# Reading the interface between a minibinder and EzrA

The target is EzrA, a regulator of septation ring formation in bacterial cell division. This sequence comes from Mycoplasmatota and may represent a single domain of the protein.

Target sequence: MYDDEVRAREQLKEIQEFLKQCKNKMRTYKLPVITDNYFVQLSEANEAIEEVKKELDKKPIVINVLNTRVDTARDLVLKLYNTTNEMVRMAQCAEIAIVYGNRYRGYDEVDAGLDDARGKFFAGDYKKSLDLAIRTISLVDEDITKKLFNNEGY

The binder is a 67-residue miniprotein.

Starting design: MTREEVFEKAKAYLEELLKLVPKEKAERSYQKILNELDGLIDWWGADEYDDGDLNFFENFVKKAVKQ

The site spans two helical stretches of EzrA and the loop between them, from about Leu19 to Asn46. It mixes charged residues, including Lys23, Arg27, Lys30 and Asp36, with nonpolar ones, including Met26, Ile34, Phe39 and Leu42. The binder faces it with its second and third helices and their connecting loop.

Every structure and outcome here comes from computational prediction, and none from a laboratory measurement. Each variant is built on the best design so far and compared with it.

## 1. Gly52Ala

Q: What follows when Gly52Ala adds a methyl group in the binder's third helix?

A: The predicted effect is strongly negative. Gly52 only grazes the target's Met26, Arg27 and Lys30, yet with alanine the model cannot place the binder reliably. The helix may lie so close to EzrA here that even a methyl group is too much, or the backbone may need glycine's freedom. Glycine stays.

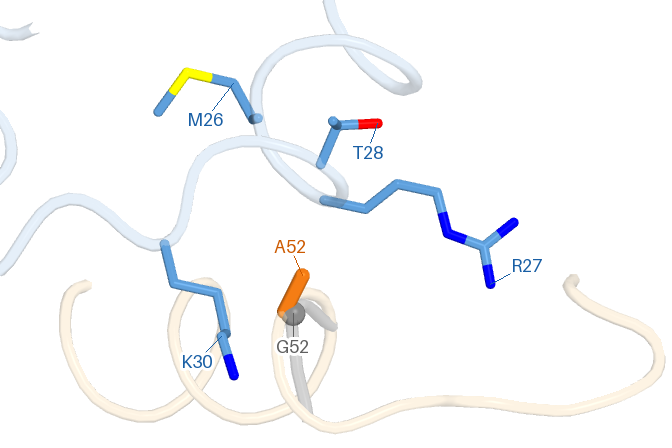
Gly52Ala laid onto the earlier pose near Met26, Arg27, Thr28 and Lys30, with the old residue in gray, the new side chain in orange and target residues in blue. Dashes in these pictures mark polar contacts in a single prediction; a bond that most other predictions lack is treated as absent in the text.

## 2. Trp43Leu

Q: How does Trp43Leu, in the binder's second helix, compare with the starting design?

A: It ranks worse. Trp43 lies against the target's Leu19, Lys23, Leu42 and Asn46 and forms a hydrogen bond with Asn46. The variant has no dependable docked arrangement. Leucine is still hydrophobic, but probably cannot span the same surface, and its side chain cannot donate a hydrogen bond. Tryptophan is retained.

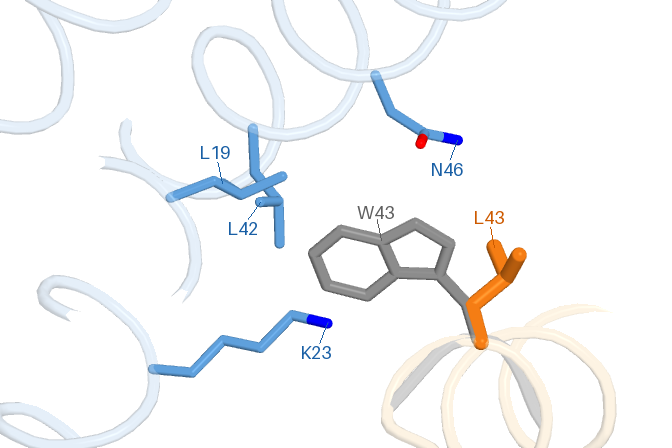
Trp43Leu laid onto the earlier pose, with the target's Leu19, Lys23, Leu42 and Asn46.

## 3. Asn55Ile

Q: Asn55Ile makes a polar position in the third helix nonpolar. What is the result?

A: The substitution is computed to be highly unfavorable. Asn55 rests against the target's Lys30 and hydrogen-bonds to the backbone of Leu31. With isoleucine, the binder's placement becomes uncertain. Loops often leave backbone groups available for hydrogen bonding, and a branched hydrocarbon would cover them without supplying a partner. The substitution is dropped.

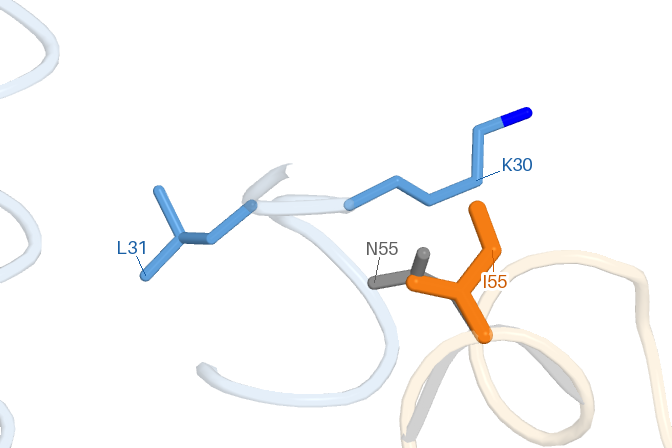
Asn55Ile laid onto the earlier pose beside the target's Lys30 and Leu31.

## 4. Phe60Leu

Q: Further along the third helix, what does Phe60Leu do?

A: This variant ranks far worse. Phe60 has just one partner on the target, Phe39, but replacing it leaves the model without a convincing complex. A flat ring may meet that aromatic side chain in a way leucine cannot, or it may help support the binder's own fold. Phe60 remains.

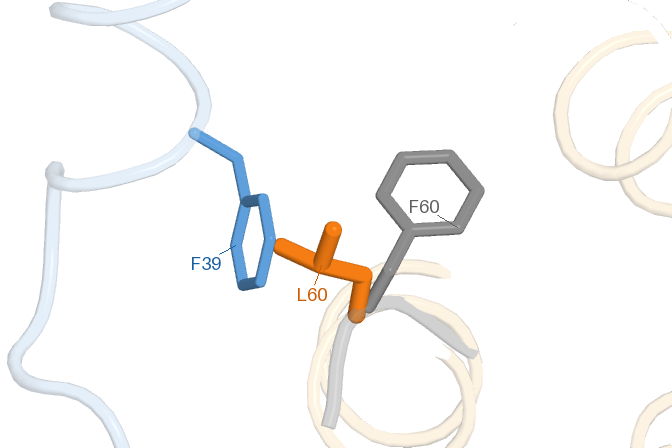
Phe60Leu laid onto the earlier pose next to the target's Phe39.

## 5. Asn55Gln

Q: Asn55Gln keeps the amide and lengthens the side chain by one carbon. How does it fare?

A: The predicted effect is large and negative. No reliable pose emerges to replace the one in which Asn55 meets the target's Lys30 and the Leu31 backbone. Taken with the isoleucine result, this suggests that polarity alone is insufficient and that the position needs asparagine's short reach as well. Asn55 is kept.

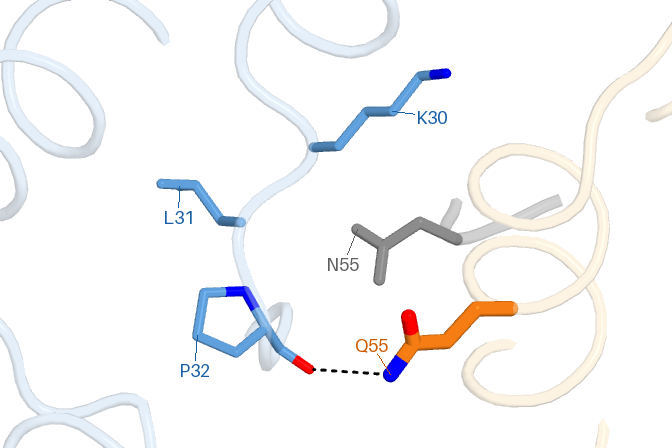
Asn55Gln with the target's Lys30, Leu31 and Pro32.

## 6. Phe56Leu

Q: What happens with Phe56Leu, in the middle of the third helix?

A: The variant falls far below the starting design in the ranking. Phe56 nestles among the target's Met26, Ile34, Tyr38, Phe39 and Leu42, a hydrophobic patch drawn from both helices and the loop. With leucine, the docking is unresolved. The smaller side chain probably leaves this patch underfilled, so the design keeps its ring.

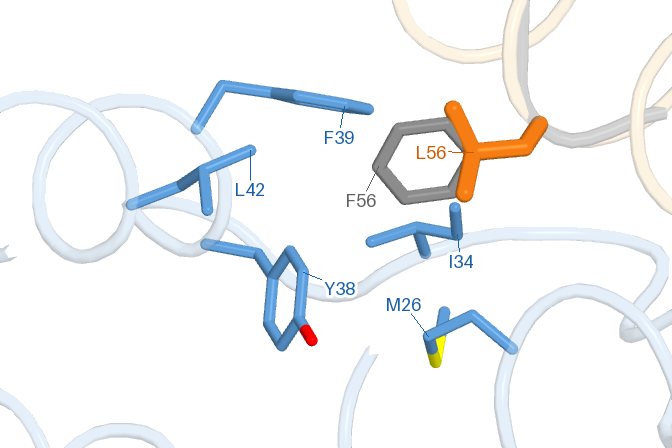
Phe56Leu laid onto the earlier pose among the target's Met26, Ile34, Tyr38, Phe39 and Leu42.

## 7. Leu40Val

Q: Leu40Val shortens a side chain in the binder's second helix. What is the effect?

A: It is computed to be very unfavorable. The binder's Leu40 merely brushes the target's Leu42, so direct contact hardly explains why the variant lacks a trustworthy pose. Valine is smaller and less suited to helices, and might disturb the packing that positions the neighboring interface residues. Leucine stays.

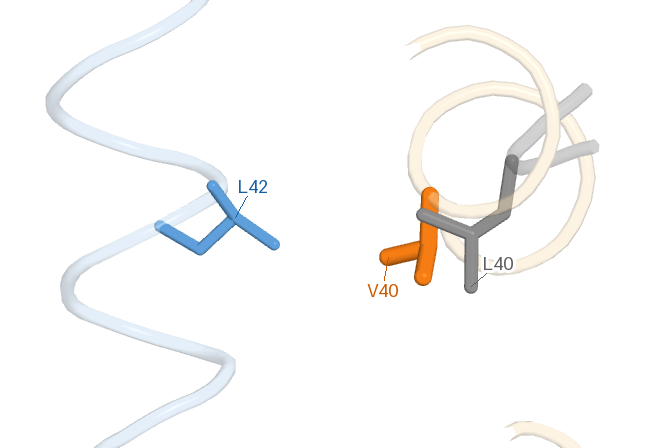
The binder's Leu40Val substitution near the target's Leu42.

## 8. Asn59Gln

Q: Asn59Gln lengthens an amide side chain in the third helix. How does it rank?

A: It ranks better. Asn59 contacts the target's Val33, Ile34 and Phe39 and hydrogen-bonds to the Ile34 backbone. Glutamine preserves all of this and adds a hydrogen bond to the backbone of Pro32, so its extra length appears to suit this part of the loop.

The second helix also shifts its contacts. The binder's Trp43 lets go of the target's Asn46, while Trp44 moves from the target's Lys23 to Met26 and Arg27, gaining a backbone hydrogen bond with Arg27. Gln59 is carried forward.

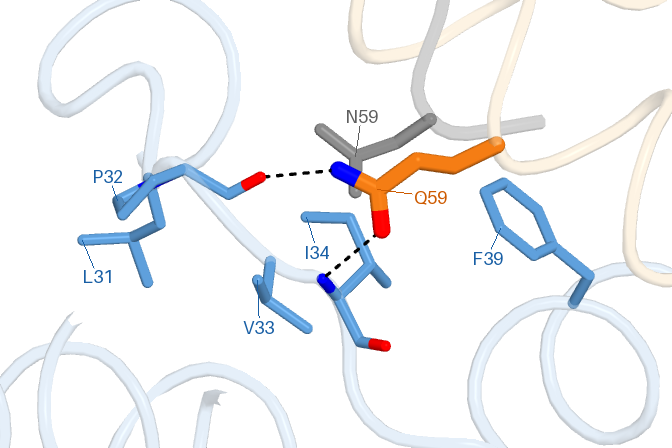
Asn59Gln with the target's Leu31, Pro32, Val33, Ile34 and Phe39.

## 9. Glu58Lys

Q: What comes of reversing a charge in the third helix with Glu58Lys?

A: The predicted effect is negative. Neither side chain makes a lasting contact with EzrA, so the contacts do not explain it. Added positive charge could be unwelcome near a site rich in lysine and arginine, but that is conjecture. Glu58 remains.

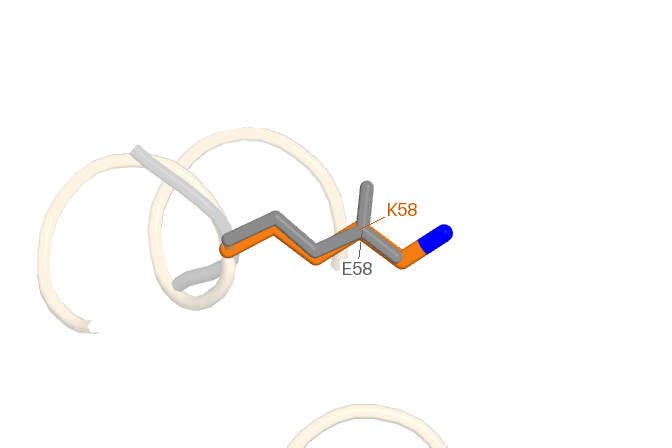
Glu58Lys, with no target residue near enough to be drawn.

## 10. Phe60Tyr

Q: Phe60Tyr adds a hydroxyl group to a ring in the third helix. What is the outcome?

A: It is computed to be unfavorable. Tyrosine meets the target's Phe39 as phenylalanine does, and its hydroxyl finds no new partner on EzrA. Elsewhere, the binder's Trp43 regains the target's Asn46, and Trp44 returns to Lys23, giving up Met26 and Arg27. That rearrangement may account for the decline, since the local contact is preserved. Phenylalanine stays.

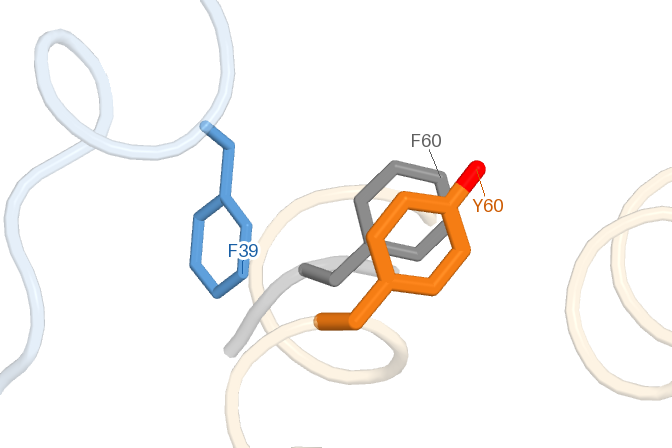
Phe60Tyr beside the target's Phe39.

## 11. Trp44Pro

Q: How does the design respond to Trp44Pro, near the end of its second helix?

A: It ranks much worse. Trp44 lies on the target's Met26 and Arg27, with a backbone hydrogen bond to Arg27, whereas the proline variant cannot be docked with any certainty. Proline removes the broad aromatic surface and lacks the backbone NH that helps sustain a helix. Either could contribute, and the variant is set aside.

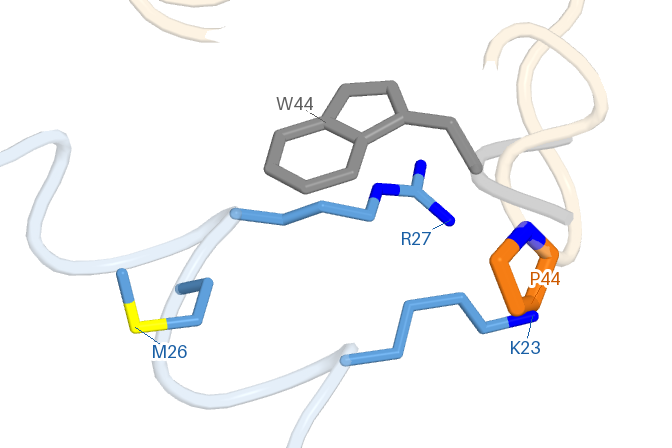
Trp44Pro laid onto the earlier pose by the target's Lys23, Met26 and Arg27.

## 12. Trp44Phe

Q: What about Trp44Phe at the same position?

A: The predicted effect is positive. Phenylalanine keeps the contact with the target's Arg27, exchanges Met26 for Lys23, and has its backbone hydrogen bond with Lys23 instead of Arg27. Aromatic rings can lie well against the long stems of lysine and arginine, and the smaller ring may let its neighbors settle more comfortably.

The binder's Trp43 now reaches the target's Cys22, though it loses a backbone hydrogen bond with Lys23. The binder's Glu48 gains a backbone hydrogen bond with Arg27, and its Asp53 switches its salt bridge from Lys30 to Arg27. Phe44 joins Gln59 in the best design so far.

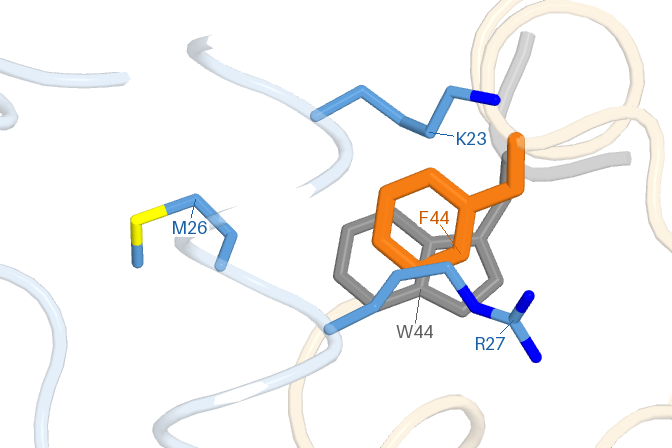
Trp44Phe with the target's Lys23, Met26 and Arg27.

## 13. Asp53Glu

Q: Asp53Glu lengthens an acidic side chain early in the third helix. What does that do?

A: The substitution is computed to be strongly unfavorable. Glutamate still forms the salt bridge with the target's Arg27, but the backbone hydrogen bonds from the binder's Phe44 to Lys23 and from its Glu48 to Arg27 disappear. The longer acid may hold Arg27 in a position that suits the surrounding contacts less well. Asp53 is retained.

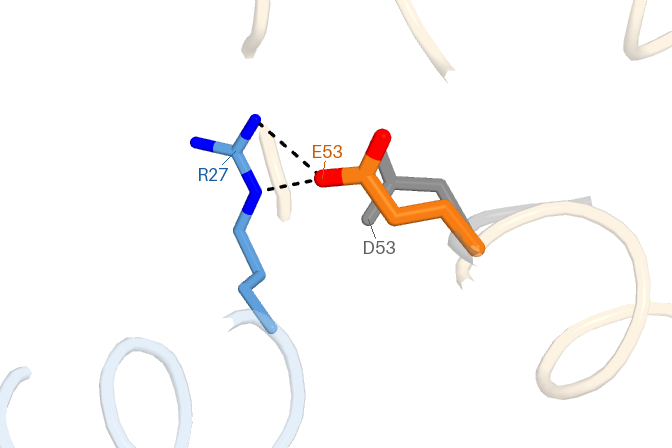
Asp53Glu facing the target's Arg27.

## 14. Ala46Lys

Q: What is the effect of Ala46Lys, in the loop between the binder's second and third helices?

A: The ranking is essentially unchanged. Alanine scarcely reaches the target's Arg27. Lysine lies against it, but also brings positive charge close to the target's Lys30. The binder's Phe44 shifts from Lys23 toward Met26 and the backbone hydrogen bonds rearrange, with Trp43 bonding to Lys23 and Phe44 replacing Glu48 at Arg27. Gains and losses may cancel, and alanine stays.

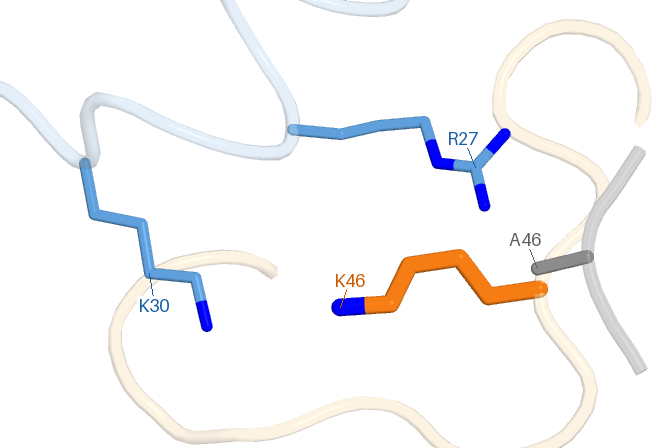
The binder's Ala46Lys substitution near the target's Arg27 and Lys30.

## 15. Tyr30Lys

Q: How does Tyr30Lys, in the binder's second helix, affect the ranking?

A: The predicted effect is neutral. Neither tyrosine nor lysine at this binder position touches EzrA consistently, which fits the lack of change. Comparison with Glu58Lys shows that adding a lysine outside the contact surface does not always carry a cost. The design keeps Tyr30.

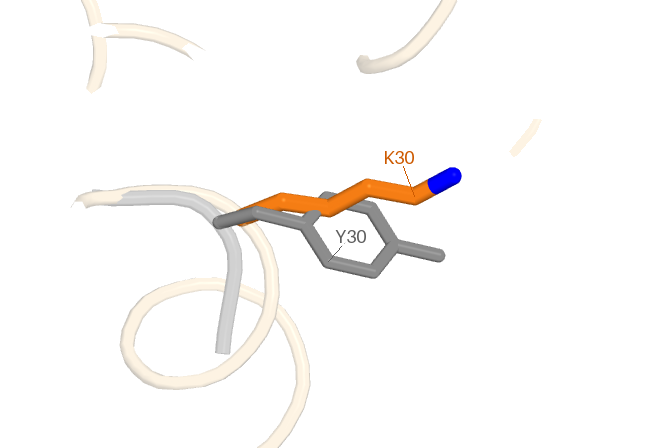
The binder's Tyr30Lys substitution, with no target residue within drawing range.

## 16. Trp43Leu

Q: What does Trp43Leu do now that the binder has Phe44 + Gln59?

A: It ranks far worse than the best design so far. Trp43 now covers the target's Leu19, Cys22, Lys23 and Leu42, and leucine again leaves the placement in doubt. Because this design has no hydrogen bond to the target's Asn46 to lose, the ring's broad packing surface is the likelier common explanation for both results. Trp43 stays.

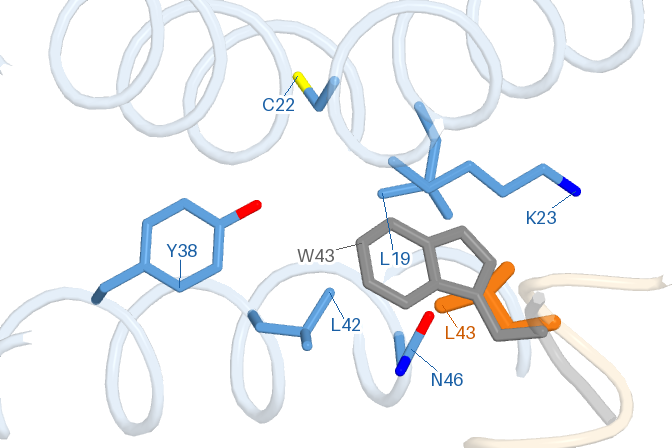
Trp43Leu with the target's Leu19, Cys22, Lys23, Tyr38, Leu42 and Asn46.

## 17. Phe44Gln

Q: Phe44Gln replaces a ring with a flexible polar side chain. How does it compare?

A: The predicted effect is sharply negative. Glutamine still touches the target's Arg27 but loses both the packing and the backbone hydrogen bond with Lys23. The binder's Trp43 picks up a backbone hydrogen bond with Lys23 and loses contact with Cys22. With tryptophan and phenylalanine both outranking their nonaromatic replacements, position 44 appears to prefer a ring. Phe44 is kept.

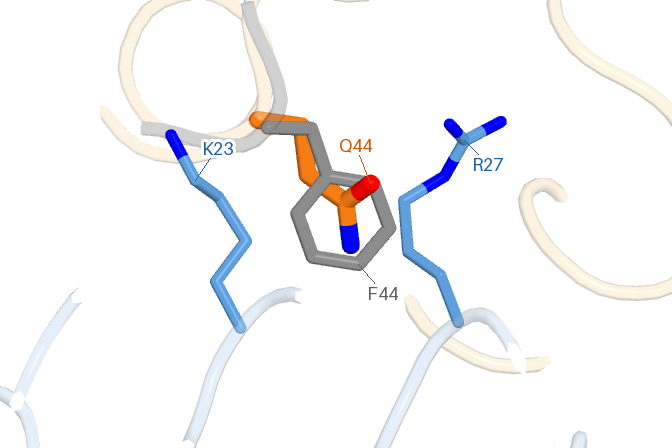
Phe44Gln beside the target's Lys23 and Arg27.

## 18. Lys63Phe

Q: Lys63Phe exchanges a charge for a ring late in the third helix. What is the result?

A: It is computed to be highly favorable. Lys63 forms a salt bridge with the target's Asp36, hydrogen-bonds to the Ile34 backbone and lies against Asp36 and Phe39. Phenylalanine gives up the polar interactions but keeps the packing and extends it to the target's Val40. Meanwhile, the binder's Lys66 takes over the salt bridge with Asp36. The gain probably comes from covering more nonpolar surface while the acid still has a partner. Phe63 is carried forward.

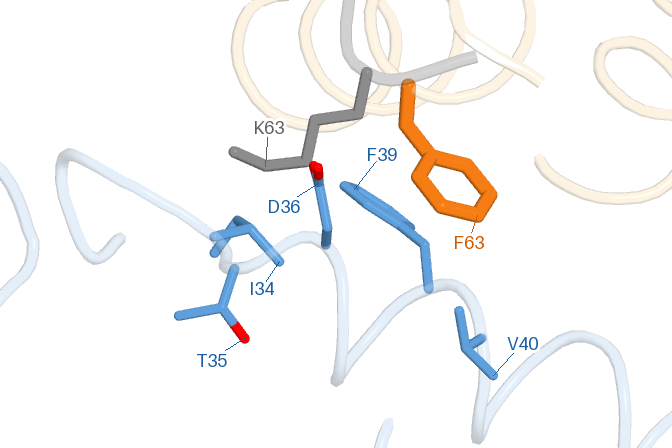
Lys63Phe with the target's Ile34, Thr35, Asp36, Phe39 and Val40.

## 19. Phe60Tyr

Q: How does Phe60Tyr fare in a binder carrying Phe44 + Gln59 + Phe63?

A: It ranks about the same. Either ring rests on the target's Phe39, and no other contact changes. The earlier penalty therefore seems to depend on the surrounding design, perhaps on the rearrangement around the binder's Trp44 that accompanied it. With nothing gained, Phe60 stays.

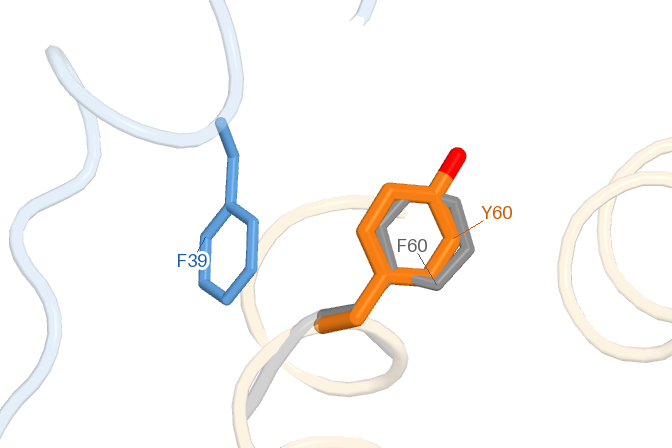
Phe60Tyr next to the target's Phe39.

## The resulting design

The best design overall carries Trp44Phe + Asn59Gln + Lys63Phe. It ranks far better than the starting design, and its interface is predicted with confidence.

Final design: MTREEVFEKAKAYLEELLKLVPKEKAERSYQKILNELDGLIDWFGADEYDDGDLNFFEQFVKFAVKQ

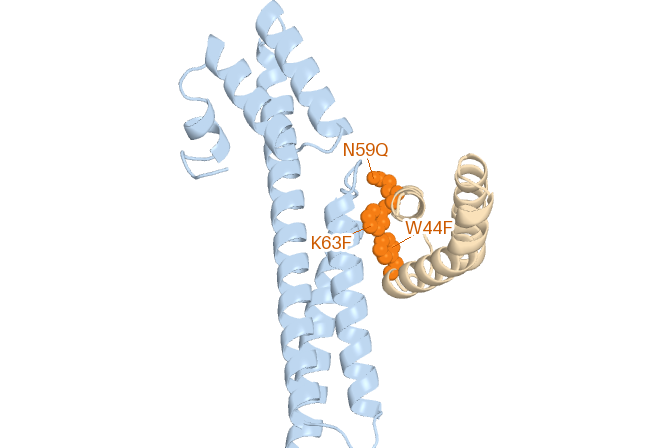
The whole final complex, with the target in pale blue, the binder in pale orange and the side chains that differ from the start as orange spheres.

## What EzrA wants from a binder

The predictions favor aromatic side chains across the site. The binder's Trp43 covers the target's Leu19, Cys22, Lys23 and Leu42, while Phe44 lies against Lys23 and Arg27. Phe56 fills the patch formed by the target's Met26, Ile34, Tyr38 and Phe39. Phe60 and Phe63 also meet Phe39, with Phe63 extending to the target's Val40.

Polar positions are predicted to need the proper length. Along the target's loop, the binder does best with asparagine at 55, which bonds to the Pro32 backbone in the final model, and glutamine at 59, which bonds to the backbones of Pro32 and Ile34. Aspartate is preferred to glutamate at 53, opposite the target's Arg27. The binder's Asp50 and Lys66 also pair with the target's Lys30 and Asp36, although neither is tested by substitution.

The predictions argue against leucine at binder positions 43, 56 and 60, proline or glutamine at 44, and isoleucine or glutamine at 55. Tyrosine at 60 is neutral at best. They also favor keeping Gly52, Leu40 and Glu58, where substitutions rank worse even though these residues make little or no contact with EzrA.